# Minibinder edits against a DUF2778 domain-containing protein

The target is a DUF2778 domain-containing protein from Hyphomicrobiales.

Target sequence: MPISGNGWELHIRRQGEQSRHGRKRTVGSYQVYHDGTAQAPLSGTSVETKGPGDNAVRGNGRCVEAGRYPLATQNGSHYVTLGYLVSSDPDQTPKPGLELLETGNRTEILVHPGHGFLASVGCINLTSALASGSTDIPFVDSRTRVIAVIDDLKSYCGSRFPHYNGHPIANSWVVIDDVPSGK

Starting binder: SLSYEETSEIIMLDLMEGDFDAAVKYLEGYSDDQVRRLIRHARRYGQYPALDFLRRYYRRRRRRQ

Computed backbone of the complex, before any changes:
Amino acid sequence: MPISGNGWELHIRRQGEQSRHGRKRTVGSYQVYHDGTAQAPLSGTSVETKGPGDNAVRGNGRCVEAGRYPLATQNGSHYVTLGYLVSSDPDQTPKPGLELLETGNRTEILVHPGHGFLASVGCINLTSALASGSTDIPFVDSRTRVIAVIDDLKSYCGSRFPHYNGHPIANSWVVIDDVPSGK
Amino acid sequence: SLSYEETSEIIMLDLMEGDFDAAVKYLEGYSDDQVRRLIRHARRYGQYPALDFLRRYYRRRRRRQ
Repeated sequence: MPISGNGWELHIRRQGEQSRHGRKRTVGSYQVYHDGTAQAPLSGTSVETKGPGDNAVRGNGRCVEAGRYPLATQNGSHYVTLGYLVSSDPDQTPKPGLELLETGNRTEILVHPGHGFLASVGCINLTSALASGSTDIPFVDSRTRVIAVIDDLKSYCGSRFPHYNGHPIANSWVVIDDVPSGK
Repeated sequence: SLSYEETSEIIMLDLMEGDFDAAVKYLEGYSDDQVRRLIRHARRYGQYPALDFLRRYYRRRRRRQ
């Protein structure tokens, strides 16, 4: 799914898989766009669980389907968009996150900080480059990247950004492209 | 043979993937303290599917004792 060039878009391009202990993670790139213009500093590596993407069955252990997903402020006990703790201490909660909407029977699909090989099932983590399946996602770096993305979205929306968690964010999207099948 | 650290990572990956039977095979060999350490790790790093399972597993295991 290419970006539309309209609105705030976090574009994820899935590029391949890495393995550890017989388990897989999907590794790709992310790039934020404002109305089709790349925001070069807001880029890096994306991580999800194994594919193929599947929104049909809750708890299926798969990443979400490639597609274009509207965003909402997350209202959770562990992740929020507004009012997450300032501390980068991983023992501190709530942590920063953004919620994808329209994920079918999969719920609470978030962009949030990662750690280690695989931090979640179905969610999306942002990080620095991962040289191989033996390279961990560094939590503090991943958290910083999620905050930078949230801050940019707030700036883009201005007064249109919601005042509360649990609300749709106007004209904001996560756009996910699958790795081509070799065609 | 696998180290404690390697086995613990395999358990966590199994739990995150929803392969609970595979994880339990390893967990049955862990002490209560080792299971509690896994719980603390899952909480620390936000591995909530694993955390939820480990808490339920630990409570059930304790009642059997």

All structures and binding effects here are computed estimates, which only experiments could confirm.

## The binder's first and third helices

Round 1 tries Met16Ile in helix 1, where the methionine rests against the target's Ser120 and Val121. The edit is expected to enhance affinity and enters the working design. Isoleucine keeps the Ser120 contact and trades Val121 for Leu118, so a shorter, branched hydrophobic side chain may fit this loop more snugly.

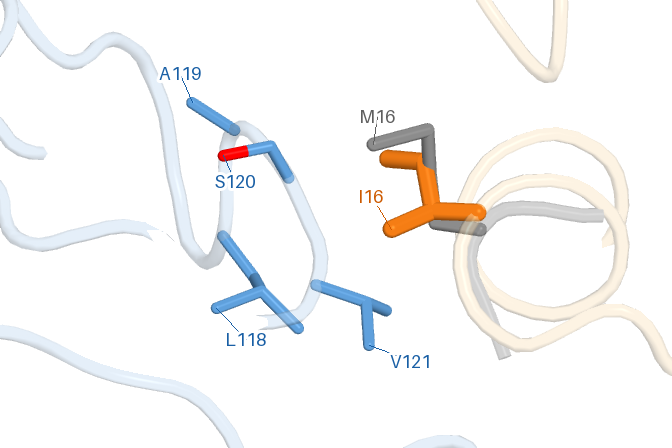
Met16Ile beside target Leu118, Ser120 and Val121, with the old side chain gray, the new one orange and target residues blue. Throughout, dashed lines are the polar contacts of just the one model drawn; the description keeps to bonds found in a majority of the models.

Round 2 combines Tyr45Ile and Gly46Val. Tyr45, in helix 3, lies against the target's Pro90, His115 and Phe139, while Gly46 in the next loop grazes target Tyr79. The variant comes out far behind in the prediction and is dropped. It has no reliable binding pose. Losing the broad aromatic ring could explain that, but so could stiffening the loop with valine.

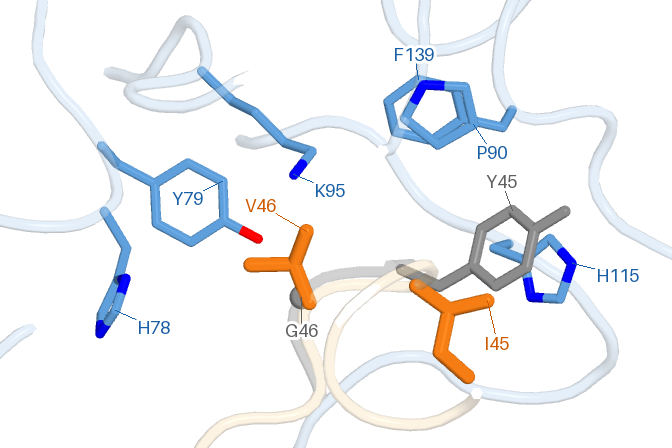
Tyr45Ile and Gly46Val near target Tyr79, Pro90, His115 and Phe139.

Round 3 makes Glu17Trp and Asp19Glu. Glu17, in helix 1, touches the target's Arg23 and forms a salt bridge with its Lys50; Asp19, in the following loop, pairs with that same arginine. Predicted affinity is essentially unchanged, and the working design stays as it is. Tryptophan spreads across target Arg23, Lys24, Lys50, Gly61 and Leu118 and hydrogen-bonds to Thr49, but Glu19 finds no lasting partner and binder Glu9 loses hold of target His21. The extra packing may simply offset the lost polar contacts.

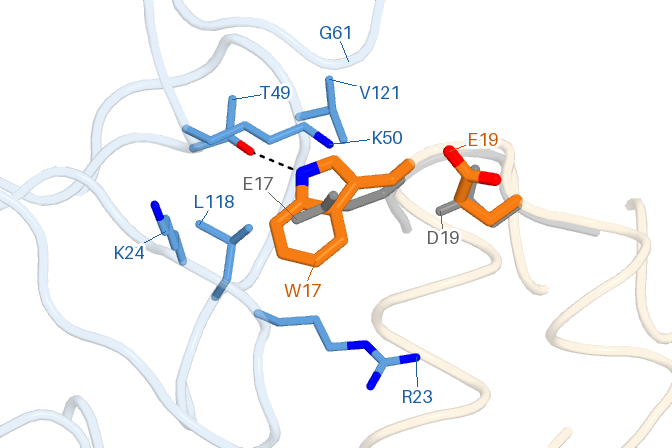
Glu17Trp and Asp19Glu with target Arg23, Lys24, Thr49, Lys50 and Leu118.

## Around the target's Arg20, His21 and His78

Round 4 pairs Glu6Asn with Glu9Met in helix 1. Glu6 only brushes the target's His21. Glu9 lies against target Arg20 and His21, making a salt bridge to the first and a hydrogen bond to the second, though it also sits near the like-charged Asp136. This variant is expected to be a much weaker binder and is discarded. The model cannot place it confidently, and the lost salt bridge is a plausible cause.

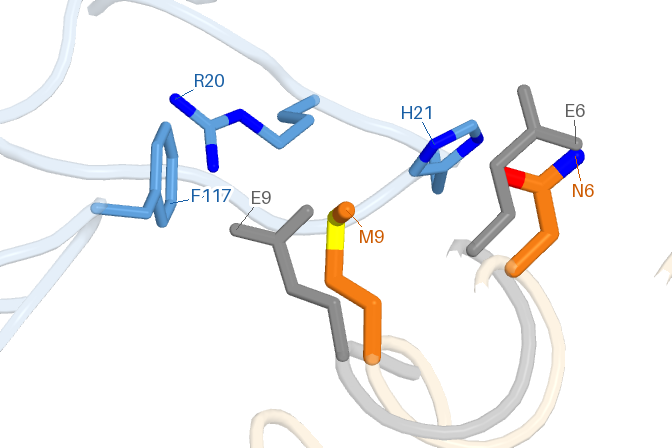
Glu6Asn and Glu9Met near target Arg20, His21 and Phe117.

Round 5 tests Glu9Leu alone, replacing the same partner of target Arg20 and His21. The modelled interface deteriorates sharply, so Glu9 stays. No dependable pose emerges, probably because leucine can neither pair with arginine nor hydrogen-bond to histidine.

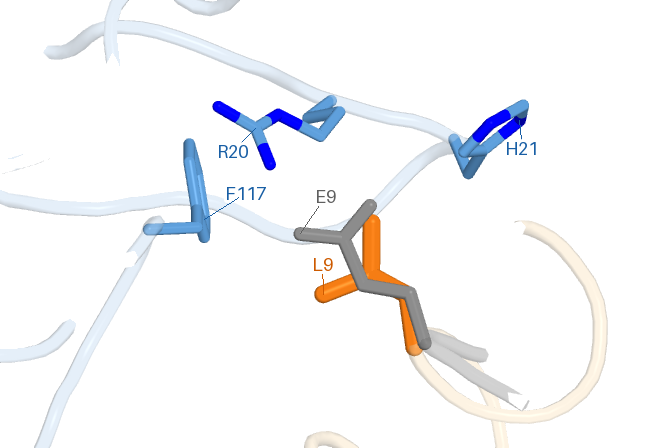
Glu9Leu beside target Arg20, His21 and Phe117.

Round 6 brings His41Phe and Tyr48Arg. His41, in helix 3, has only a glancing contact with target His115. Tyr48, in helix 4, sits against the target's His78 and Tyr79 and hydrogen-bonds to the histidine. The pair is far inferior by the score and is not kept. The binding pose becomes uncertain. Tyr48 has more contacts to lose, making it the likelier cause, but neither edit is tested alone.

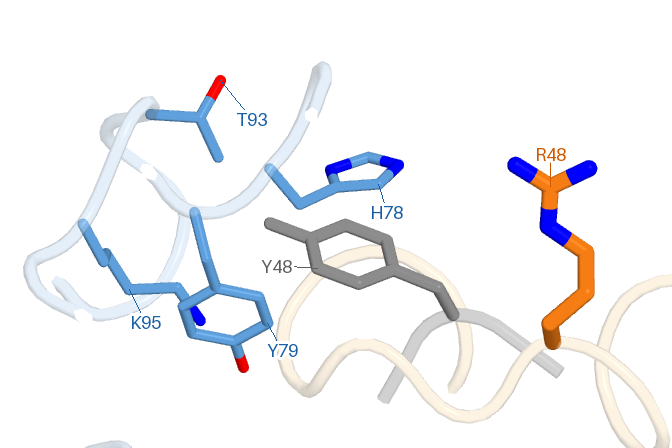
Tyr48Arg near target His78, Tyr79 and Lys95.

Round 7 isolates Glu9Met, again changing the residue that engages target Arg20 and His21. It is expected to reduce affinity greatly and is set aside. With no trustworthy pose here either, this edit alone is enough to account for round 4. A flexible hydrophobic chain apparently substitutes for the acid no better than leucine does.

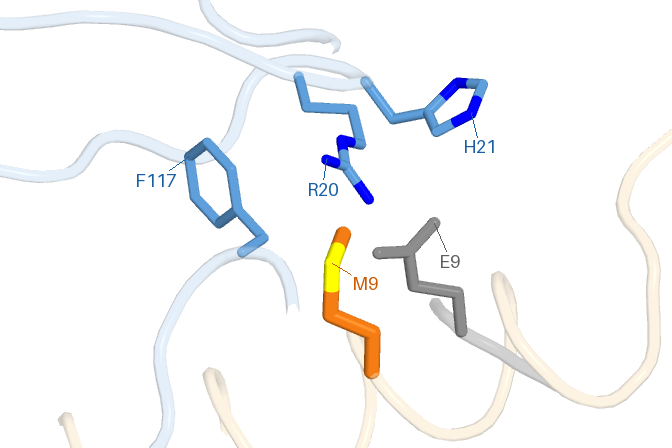
Glu9Met beside target Arg20, His21 and Phe117.

Round 8 tries Glu9Asp with Gln47His. Glu9 still holds target Arg20 and His21, while Gln47, in the loop between helices 3 and 4, skims the target's His115, Leu118 and Ala119. The variant comes out far ahead in the prediction, and both edits join the working design. Asp9 preserves the salt bridge and hydrogen bond with a shorter side chain, and binder Leu13 now reaches target Arg20. His47 settles against target Ala119 and hydrogen-bonds to its backbone. Either edit, or both, could supply the gain.

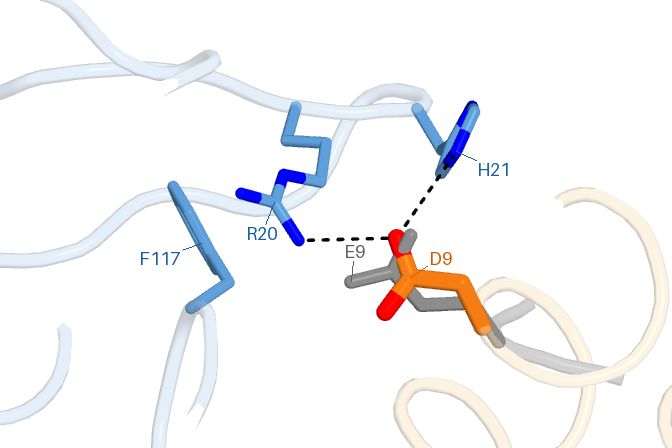
Glu9Asp beside target Arg20, His21 and Phe117.

## The binder's position 47 loop and helix 1

Round 9 makes His47Asn, replacing the ring that contacts target Ala119 and its backbone. The result is expected to be a weaker binder, so histidine remains. Asparagine hardly reaches Ala119 and loses the hydrogen bond, suggesting that polarity is not enough without the ring's size and shape.

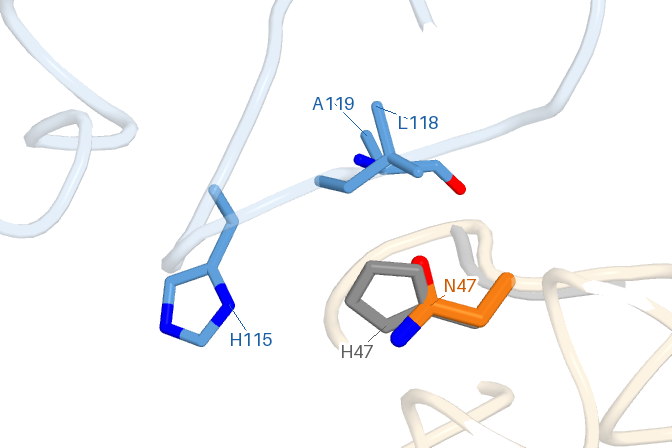
His47Asn near target His115, Leu118 and Ala119.

Round 10 combines Asp14Asn and Gly29Arg. Asp14, in helix 1, forms a salt bridge with target Arg23, whereas Gly29, in helix 2, has no regular contact with the target. Predicted affinity falls steeply, and both edits are dropped. The model no longer settles on a pose. Neutralizing a partner of Arg23 is the more direct explanation, although the added arginine could contribute.

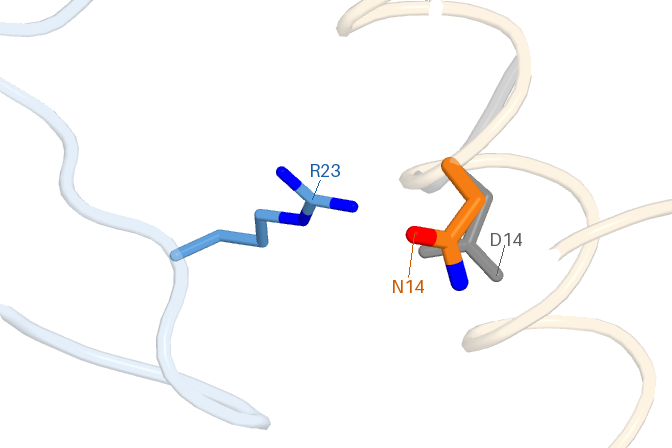
Asp14Asn beside target Arg23.

Round 11 makes Leu15Ala and Ile16Met in helix 1. Leu15 has no consistent target contact, and Ile16 rests on the target's Leu118 and Ser120. The modelled interface improves, and both edits are carried forward.

Ala15 also stays off the target, while Met16 now touches target Ala119 and Ser120. Farther away, binder Arg44 gains a salt bridge to target Asp89 and a backbone hydrogen bond to Lys95. Binder His47 gives up its hydrogen bond to the target's Ala119 backbone and gains one to His115. These scattered changes suggest a small shift in how the binder sits. Since isoleucine was preferred in round 1, the gain may come from Ala15 or depend on the other edits now present.

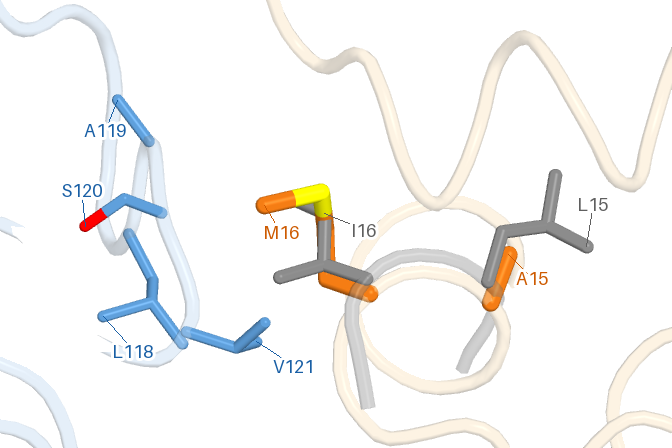
Leu15Ala and Ile16Met near target Leu118, Ala119, Ser120 and Val121.

## Around the target's Pro90 and His115

Round 12 joins Glu17Trp and Tyr45Ile. Glu17 contacts target Arg23 and Lys50, and Tyr45 covers target Pro90, His115 and Phe139. The combination is far inferior by the score and is left behind. It yields no convincing pose. Trp17 was tolerated in round 3, whereas Ile45 also featured in round 2, so suspicion falls on the lost tyrosine.

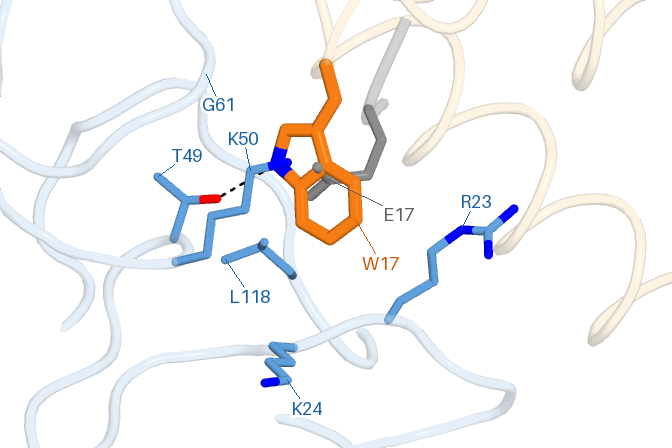
Glu17Trp near target Arg23, Lys24, Thr49, Lys50 and Leu118.

Round 13 tests Arg44Phe in helix 3. The arginine forms salt bridges with the target's Asp89 and Asp91, lies along Pro90 and makes a backbone hydrogen bond to Lys95. This edit is expected to reduce affinity severely, so Arg44 is retained. The variant cannot be placed with confidence, likely because phenylalanine offers no charge to this acidic loop.

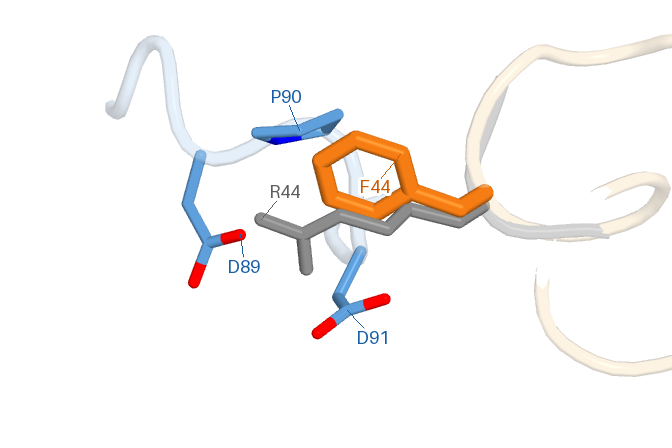
Arg44Phe beside target Asp89, Pro90 and Asp91.

Round 14 makes Tyr45Asn by itself, replacing the ring that meets target Pro90, His115 and Phe139. The modelled interface deteriorates badly, and the edit is rejected. No reliable pose remains. This directly shows the position's importance in the model, presumably because a small amide cannot cover the same surface.

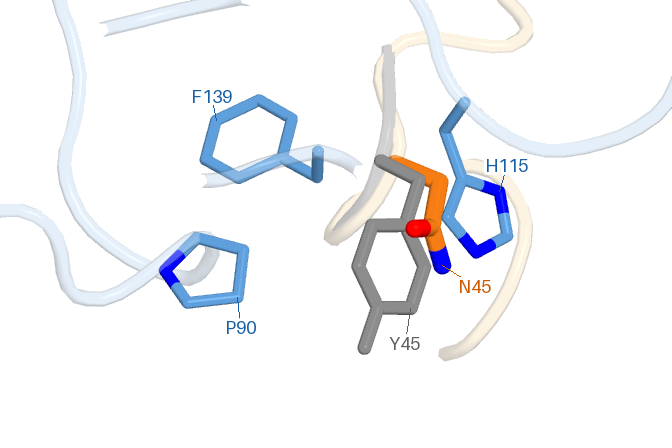
Tyr45Asn beside target Pro90, His115 and Phe139.

Round 15 pairs Gly29Arg with His47Gln. Gly29 is still clear of the target, while His47 touches target Ala119 and hydrogen-bonds to His115 and the Leu118 backbone. The variant comes out behind in the prediction and is not adopted. Glutamine keeps only the Leu118 bond, which fits the preference for histidine in round 9. Arg29 makes no persistent contact, and the pose survives its presence, pointing further toward Asp14Asn as the problem in round 10.

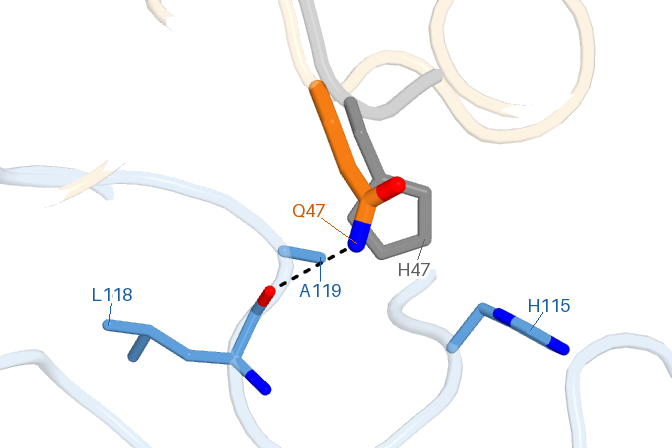
His47Gln near target His115, Leu118 and Ala119.

Round 16 tries Ile10Thr and Tyr45Met. Ile10, in helix 1, leans on target His21, and Tyr45 again sits against target Pro90, His115 and Phe139. The variant is expected to be a far weaker binder, leaving the working design unchanged. Its pose is unresolved. Methionine may be a poor substitute for a flat ring, though Thr10 could share the responsibility.

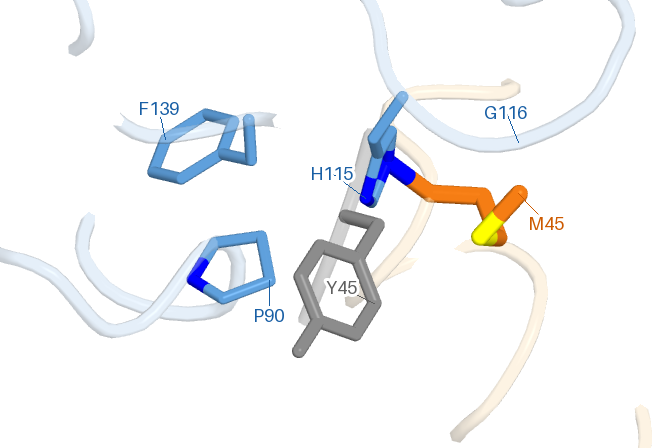
Tyr45Met beside target Pro90, His115 and Phe139.

## What this target wants

The best design is the one from round 11, carrying Glu9Asp, Leu15Ala and Gln47His, with position 16 back at methionine. It has a confidently modelled interface and is predicted to bind far better than the starting design.

Final binder: SLSYEETSDIIMLDAMEGDFDAAVKYLEGYSDDQVRRLIRHARRYGHYPALDFLRRYYRRRRRRQ

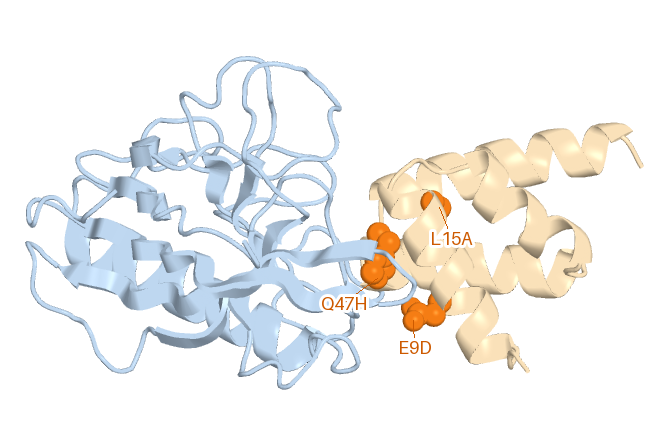
The final complex, with the target pale blue, the binder pale orange and side chains that differ from the start as orange spheres.

Along binder helix 1, the predictions favor acids facing the target's basic residues: Asp9 for Arg20 and His21, and probably Asp14 for Arg23. Binder Glu17 and Asp19 add salt bridges but can be changed together at little predicted cost. Hydrophobic side chains at binder positions 10, 13 and 16 supply the packing, with the choice between methionine and isoleucine at 16 apparently depending on context.

On the binder's other contact patch, the predictions favor positively charged Arg44 for target Asp89 and Asp91, and aromatic Tyr45 over target Pro90, His115 and Phe139. They prefer histidine to an amide at binder position 47, beside the target's His115–Ala119 loop. Keeping binder Tyr48 against target His78 and Tyr79 also looks prudent, on less direct evidence.

The clearest things to avoid, by these predictions, are hydrophobic replacements for the charges at binder positions 9 and 44, and nonaromatic replacements for Tyr45.